# Substitutions in a minibinder against a MaoC-like hydratase

The target was a gammaproteobacterial hydratase containing a MaoC-like domain.

Target sequence: MSIPVPSNCMSIDDLSIGMRKEKTYTIEHEDAVQFSKMSGDWNPAHHDEDYAAQSIFKQRVAHGMFSVIQFSGILGMDLPGLGTLWLKQSVEFLRPAFFGNQYRAVVEVLAINKENNTVTFSTECFDQEGNKIITGEAVVKPIPAKLKAKTN

Starting binder sequence: VSPGQKRDRESVARARENVRRFSSPEEYKRYRELKKRMVNPGNRNFKEDFQEAYAIKKKAKARAEAAAQ

Structure prediction before any mutation:
Amino acid sequence: MSIPVPSNCMSIDDLSIGMRKEKTYTIEHEDAVQFSKMSGDWNPAHHDEDYAAQSIFKQRVAHGMFSVIQFSGILGMDLPGLGTLWLKQSVEFLRPAFFGNQYRAVVEVLAINKENNTVTFSTECFDQEGNKIITGEAVVKPIPAKLKAKTN
Amino acid sequence: VSPGQKRDRESVARARENVRRFSSPEEYKRYRELKKRMVNPGNRNFKEDFQEAYAIKKKAKARAEAAAQ
């Protein structure tokens, strides 16, 4: 087991509008089996190739929420990072995601409310051609500056 | 079709072939019955059918790997 890479730990005073972070991800069918186990979503459109061939997409489609959960990793580990609470998330599914393809999940600071200790992020996913597959916004509460200073 | 989608389709085809080659006659007959049920939009038991078919598929893959050694 490798030692975990150090994570960012940013309070609201460390954040500026336009700060962004992204990650690439690929969705494998084995991920969909695990997602179905956790979520209870066993819709055959995610699993059976012959069933899905009858659909408008003519192939299996990944769970849209699999892309959404990628934002949790970025927000919780990178920007703002450790100590962040994910409070709200809006999502619009614009295009399907397919198994084997690579996608990008991107978060960007849109607004900072120091009175509430909250930050609003855009949260978007893109395919390799640059088309949006997901758009939305997250509201998070970064680690309070007082608590971050205590860990020094 | 992207290269990733092509690899996924090839993976599906390989899994189908593993079941055909490395399952007992009874397992293969059952697998084909399950696939017929799973493709039916009216099937109310997809989860259970998929879980059983997936178990057959995993056993066949393990046998294929053992035979390659």
């Amino acid at each position: 087991m490798s030692i975990p890479v150090p994570s960012n730990c940013m309070s609201i005073d460390d954040l500026s509008i336009g700060m962004r972070k992204e990650k690439t991800y690929t969705i494998e069918h084995e991920d969909a089996v695990q997602f179905s186990k956790m979520s209870g979503d066993w819709n055959p459109a995610h699993h059976d190739e012959d069933y899905a061939a009858q659909s408008i997409f003519k192939q299996r489609v990944a769970h849209g929420m699999f892309s959404v959960i990628q934002f949790s990793g970025i927000l919780g580990m990178d920007l703002p990072g450790l100590g962040t609470l994910w409070l709200k998330q809006s999502v619009e599914f614009l295009r399907p995601a397919f198994f084997g393809n690579q996608y990008r999940a991107v978060v960007e600071v849109l607004a900072i409310n120091k009175e509430n200790n909250t930050v609003t992020f855009s949260t978007e996913c893109f395919d390799q051609e640059g088309n949006k597959i997901i758009t939305g916004e997250a509201v998070v509460k970064p680690i309070p500056a007082k608590l971050k200073a205590k860990t020094n | 079709v992207s290269p990733g989608q092509k690899r996924d389709r090839e993976s599906v085809a390989r899994a189908r072939e593993n079941v055909r080659r490395f399952s007992s006659p009874e397992e293969y007959k059952r697998y084909r019955e399950l696939k017929k049920r799973m493709v039916n939009p009216g099937n109310r038991n997809f989860k259970e059918d998929f879980q059983e078919a997936y178990a057959i598929k995993k056993k066949a893959k393990a046998r294929a790997e053992a035979a390659a050694q």

All structures and outcomes here were predicted by computer, and none was measured in an experiment.

## Step 1: D8Y and V39P

Together, D8Y and V39P ranked far worse than the starting design. In binder helix 1, Asp8 had formed a salt bridge with target Arg60 and rested against Phe99. In helix 2, Val39 had touched target Asp50 and hydrogen-bonded through its backbone to Gln54. The variant had no reliable placement, so the lost charge and proline's tendency to disrupt helices were only possible causes.

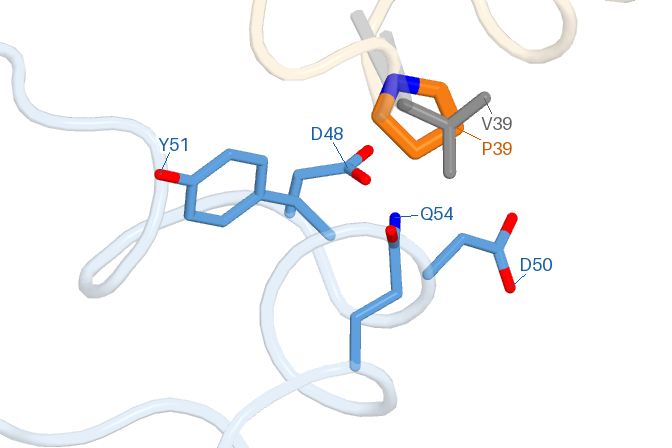
V39P is shown near target Asp48, Asp50, Tyr51 and Gln54, with the old side chain gray, the new one orange and target residues blue. Only one of the repeated predictions is pictured each time, with dashes for its possible hydrogen bonds; the description keeps to bonds found in a majority of the models.

## Step 2: Q5R and M38L

The calculation strongly disfavored Q5R with M38L. Binder Gln5, in helix 1, had hydrogen-bonded to target Gln59 and lain against Phe98 and Asn101, while Met38 in helix 2 had touched target Asp48. The new contacts could not be established. Arginine may have been too long for its site, or branched leucine a poor substitute for flexible methionine.

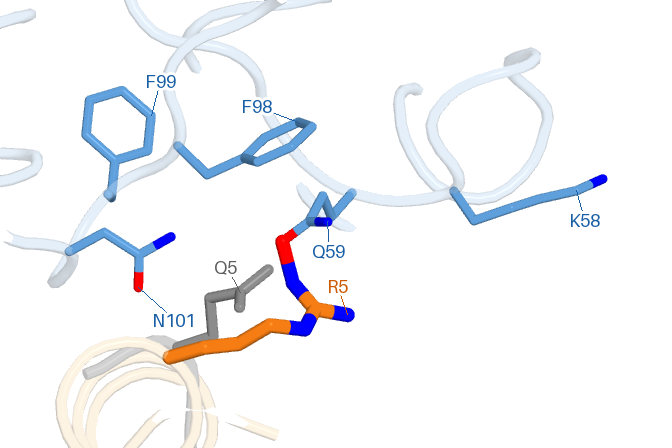
Q5R is shown with target Gln59, Phe98 and Asn101.

## Step 3: V39R

On its own, V39R ranked far worse than the starting design. Arginine might seem a natural partner for target Asp50, the acid that binder Val39 had touched, yet no dependable complex emerged. The contacts did not explain this result.

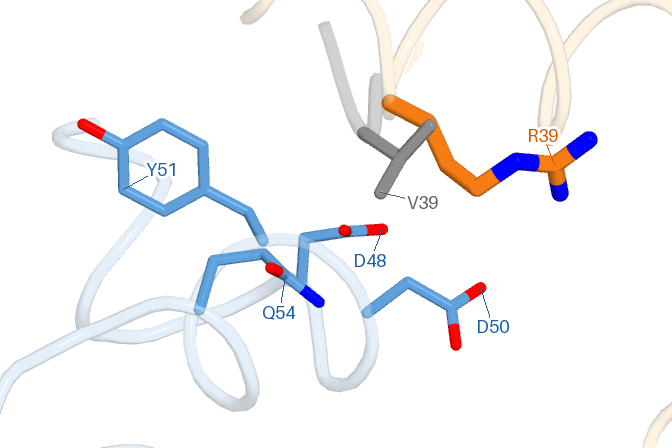
V39R appears beside target Asp48, Asp50, Tyr51 and Gln54.

## Step 4: G4F and V39I

Combining G4F with V39I was expected to hurt badly. Gly4 in binder helix 1 had only grazed target Phe99, Gly100 and Asn101, and a phenyl ring may have lacked room there. Isoleucine also added bulk at the position facing target Asp50. With the binder's placement uncertain, neither substitution could be singled out.

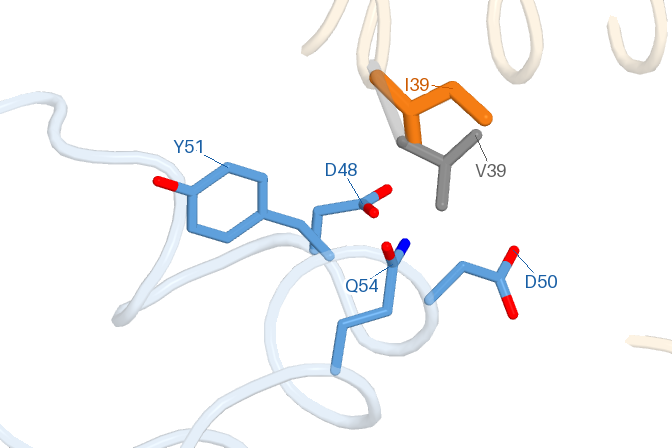
V39I is drawn with target Asp50, Tyr51 and Gln54.

## Step 5: Q5S and D8L

With Q5S and D8L, the modelled interface deteriorated sharply. Serine shortened the binder side chain that had reached target Gln59, and leucine removed the charge that had paired with target Arg60. No trustworthy arrangement was predicted. As in step 1, losing that salt bridge was a plausible cause, but it was not tested alone.

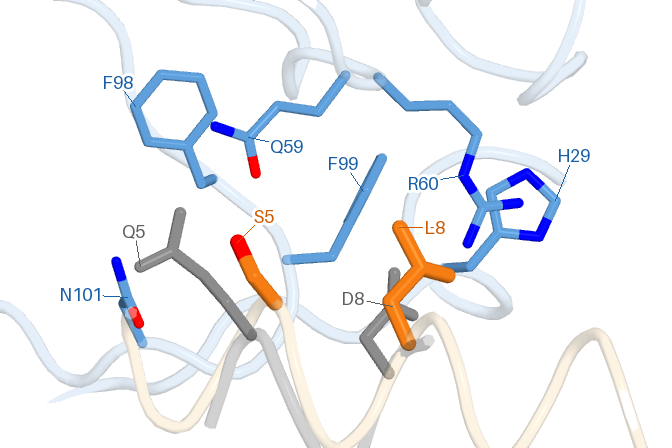
Q5S and D8L are laid onto the earlier design's pose, near target Gln59, Arg60, Phe99 and Asn101.

## Step 6: Q5M and F46L

The pair Q5M and F46L ranked far worse. Methionine lacked the amide with which binder Gln5 had bonded to target Gln59. In binder helix 3, Phe46 had lain against target Pro44, His47 and Asp48, a surface that leucine might cover less well than a flat ring. The prediction was too uncertain to show new contacts.

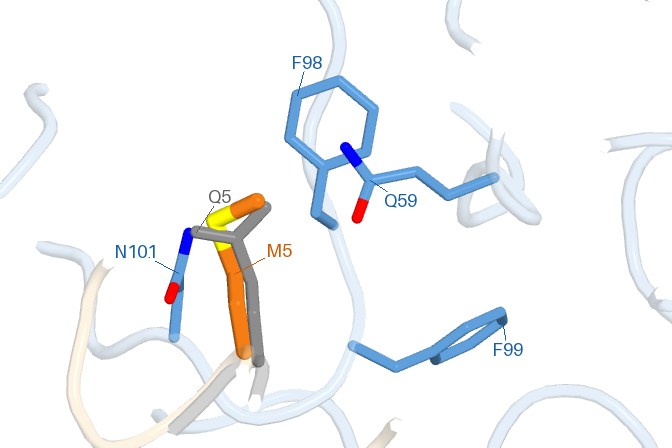
Q5M is shown among target Gln59, Phe98, Phe99 and Asn101.

## Step 7: D8E

D8E was disfavored by the calculation. Binder Glu8 kept both the salt bridge to target Arg60 and the contact with Phe99. Elsewhere, however, binder Gln5 lost its packing against target Phe98, and binder Lys57 came near the similarly charged target Arg60. The extra methylene may have shifted the binder, suggesting that length mattered even with the charge preserved.

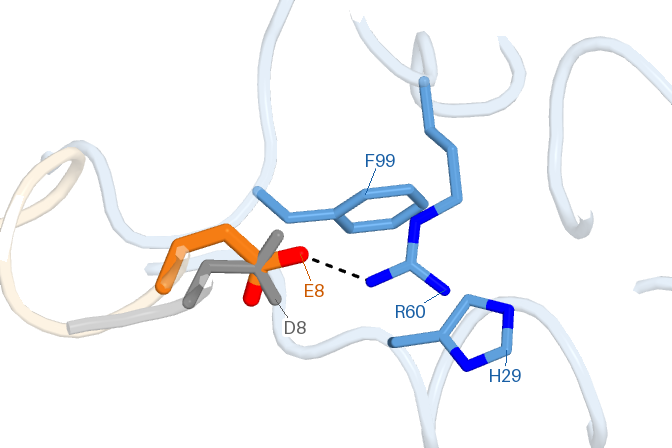
D8E appears with target His29, Arg60 and Phe99.

## Step 8: Q5N and F46Y

Q5N with F46Y was expected to hurt greatly, leaving the starting design as the current lead. Asparagine shortened the binder's reach toward target Gln59, while tyrosine added a hydroxyl to the ring beside target Pro44 and His47. Burying a hydroxyl without a partner is costly, but there was no reliable complex in which to check that idea.

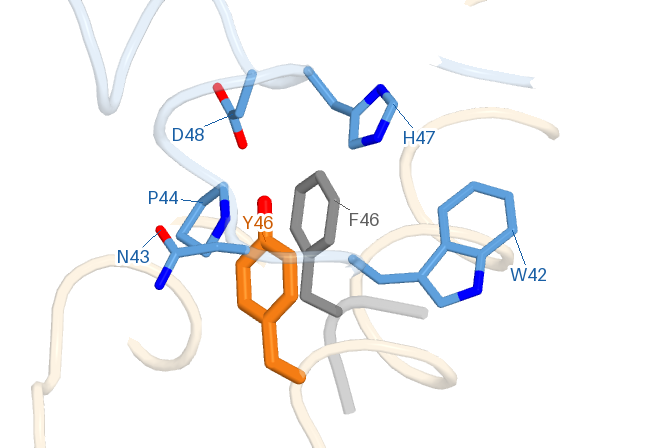
F46Y is drawn beside target Trp42, Pro44, His47 and Asp48.

## Step 9: Q5S and R9Q

Q5S with R9Q ranked better, and this variant became the current lead. Binder Ser5 kept the hydrogen bond to target Gln59 and made another to Asn101, in place of glutamine's packing. Position 9 in helix 1 had no lasting target contact before or after. A small hydroxyl plausibly suited these two target amides, though R9Q may have contributed. The result also made D8L the likelier culprit in step 5.

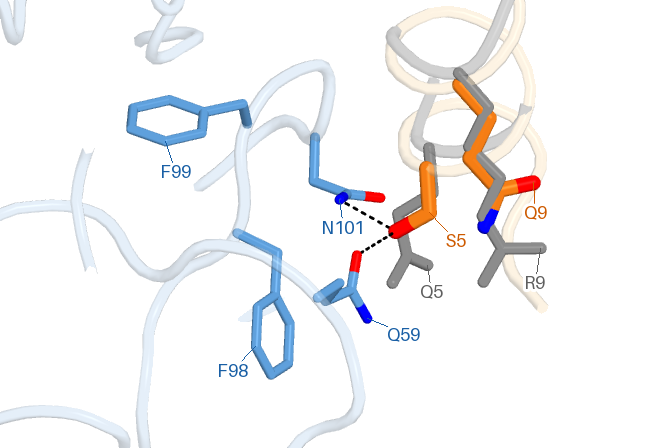
Q5S and R9Q are shown with target Gln59, Phe98, Phe99 and Asn101.

## Step 10: R14Q

R14Q left the ranking essentially unchanged and was not kept. Neither side chain at this helix 1 position engaged the target consistently. Binder Arg16 lost its packing and salt bridge with target Glu49, which suggested that this pairing mattered little.

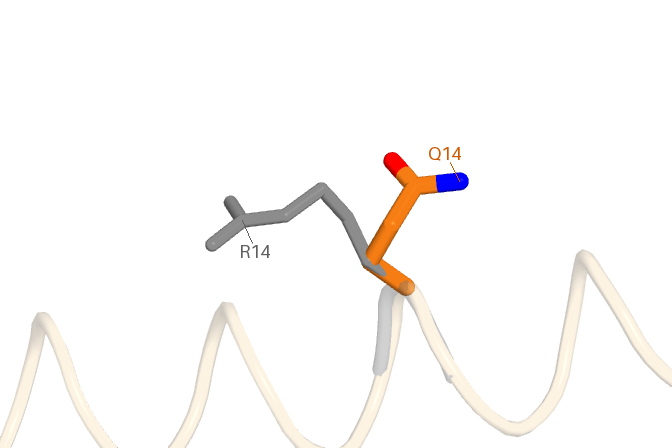
R14Q is shown with no target residue close enough to draw.

## Step 11: K35R and V39R

The modelled interface improved with K35R and V39R, and both entered the current lead. In binder helix 2, Lys35 had formed salt bridges with target Asp48, Glu49 and Asp50, whereas Arg35 paired only with Asp50. Binder Arg39 retained the packing against target Asp50 and the backbone bond to Gln54, but not the Tyr51 contact that valine had made in the preceding lead. Binder Arg16 no longer rested against target Glu49.

Extra positive charge may have suited this acidic patch, yet V39R alone had ranked far worse in step 3. Its effect apparently depended on K35R, the step 9 substitutions or both, in a way the contacts did not reveal.

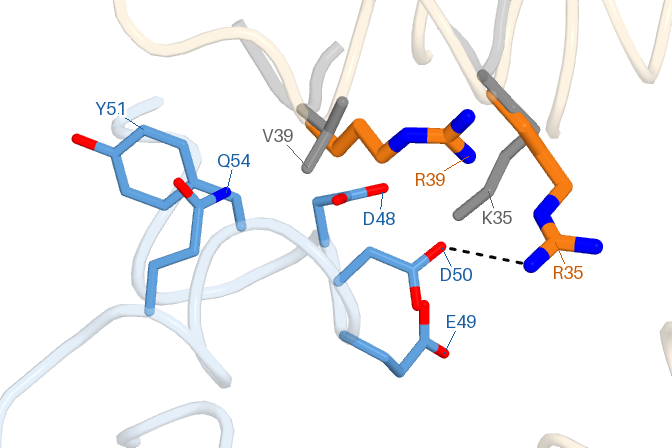
V39R and K35R appear with target Asp48, Glu49, Asp50, Tyr51 and Gln54.

## Step 12: R39N and K47E

R39N with K47E ranked far worse than the current lead. Binder Arg39 had lain against target Asp50, and Lys47 in helix 3 against target Trp42. The variant could not be placed with confidence. Removing two positive charges and adding a negative one may have been a poor match for a site rich in acids.

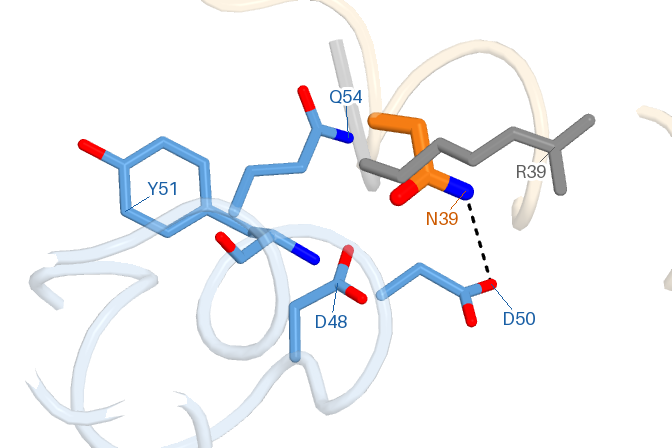
R39N is shown near target Asp48, Asp50, Tyr51 and Gln54.

## Step 13: K47I and F50Y

K47I and F50Y together were heavily disfavored. Phe50 in binder helix 3 had nestled among target His29, Val33, Trp42 and His47, where an added hydroxyl might not fit. Isoleucine might also have followed the face of target Trp42 less well than lysine's flexible chain. The new contacts remained unresolved.

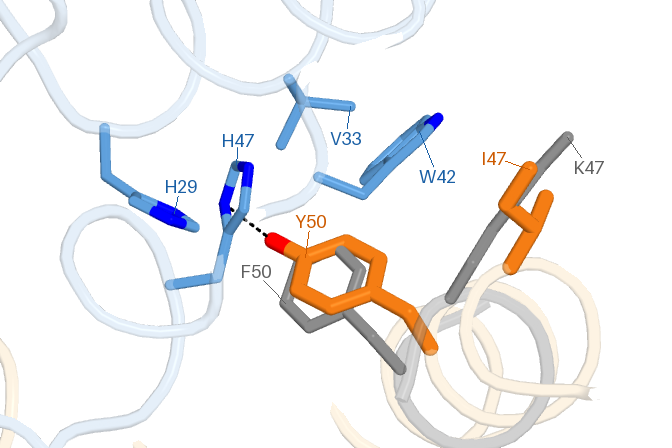
F50Y and K47I are drawn with target His29, Val33, Trp42 and His47.

## Step 14: R14Q

Tried again on the newer lead, R14Q ranked about the same and was again left out. Binder position 14 still made no persistent contact. A salt bridge appeared between binder Arg7 and target Glu28, without evident benefit.

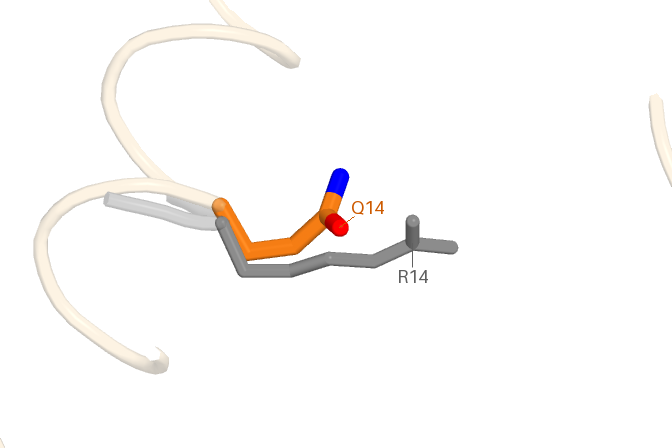
R14Q appears alone, with no target residue near enough to include.

## Step 15: K57E

K57E was favored by the calculation and joined the current lead. Neither lysine nor glutamate at this helix 3 position held a stable target contact. Binder Val12 and Arg16 lost their respective packing and salt bridge with target Glu49, and binder Asp8 came near that like charge, so the contacts did not explain the gain. One possibility was relief of longer-range repulsion from target Arg60, which Lys57 had approached in step 7.

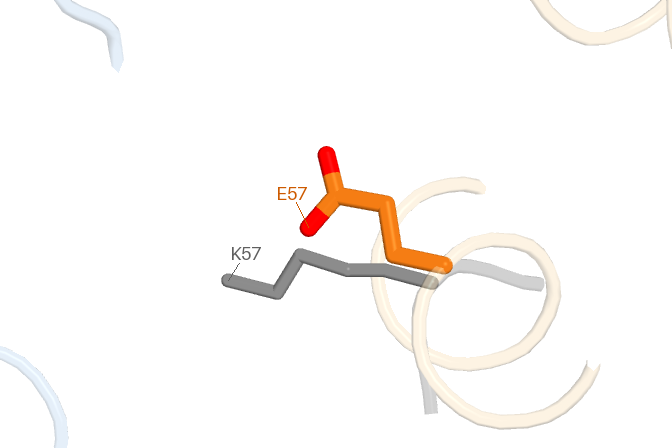
K57E is shown with no target residue within drawing range.

## Step 16: G4A and R39A

G4A with R39A was expected to hurt, and neither was kept. Binder Ala4 pressed against target Gly100 and Asn101, while binder Ser2 and Ser5 both lost their hydrogen bonds to Asn101. Binder Ala39 preserved the contacts with target Asp50 and Gln54, and binder Met38 gained one with target Asp48. The new methyl at position 4 may have displaced the serines, though the lost charge at 39 could also have mattered.

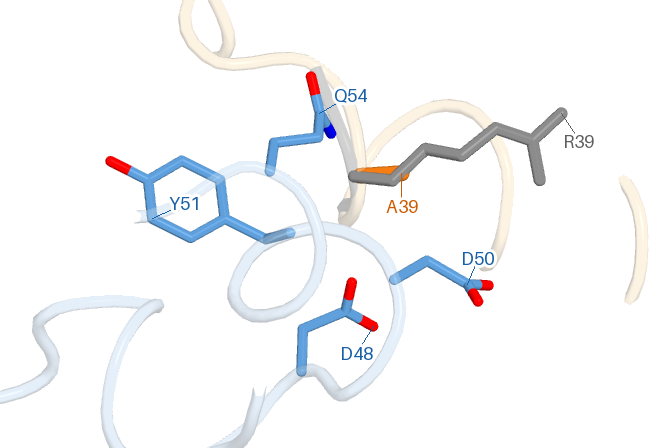
R39A is drawn beside target Asp48, Asp50, Tyr51 and Gln54.

## Step 17: S5A and F50Y

The modelled interface deteriorated severely with S5A and F50Y. Alanine removed the binder hydroxyl that had bonded to target Gln59 and Asn101, while tyrosine added one to the ring facing target Val33 and Trp42. No credible complex was predicted. F50Y had now featured in two large losses, though never alone.

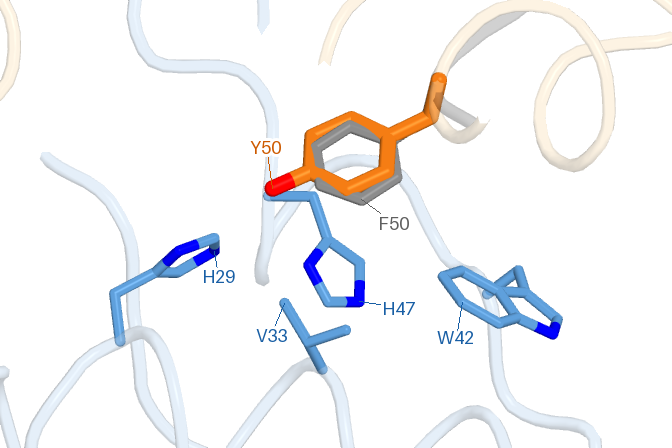
F50Y appears among target His29, Val33, Trp42 and His47.

## The final design and what the predictions favored

The best design carried Q5S, R9Q, K35R, V39R and K57E. It ranked far better than the start, with a confidently predicted interface.

Final binder sequence: VSPGSKRDQESVARARENVRRFSSPEEYKRYRELRKRMRNPGNRNFKEDFQEAYAIEKKAKARAEAAAQ

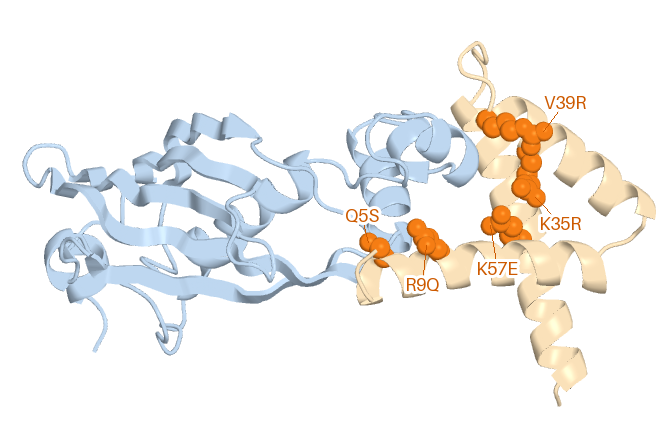
The final complex is shown with the target pale blue, the binder pale orange and side chains that differ from the start as orange spheres.

Near the binder's N-terminus, the predictions favored small polar side chains, with Ser2 bonding to target Asn101 and Ser5 to target Gln59 and Asn101. Aspartate was preferred over glutamate at position 8, opposite target Arg60, and binder Arg7 paired with target Glu28.

Around target Asp50, the favored design placed the positive side chains of Arg16, Arg35 and Arg39, although Arg39 was accepted only alongside other substitutions. Binder Pro41 lay against target Tyr51. In helix 3, the rings of Phe46, Phe50 and Tyr54 and the long chain of Lys47 covered the target surface around Val33, Trp42, Pro44 and His47, while glutamate outranked lysine at position 57.

The predictions argued against enlarging binder Gly4, removing the acid at 8, putting proline at 39, or replacing Phe46, Lys47 or Phe50. Each of those cautions came from paired substitutions, so none was established individually.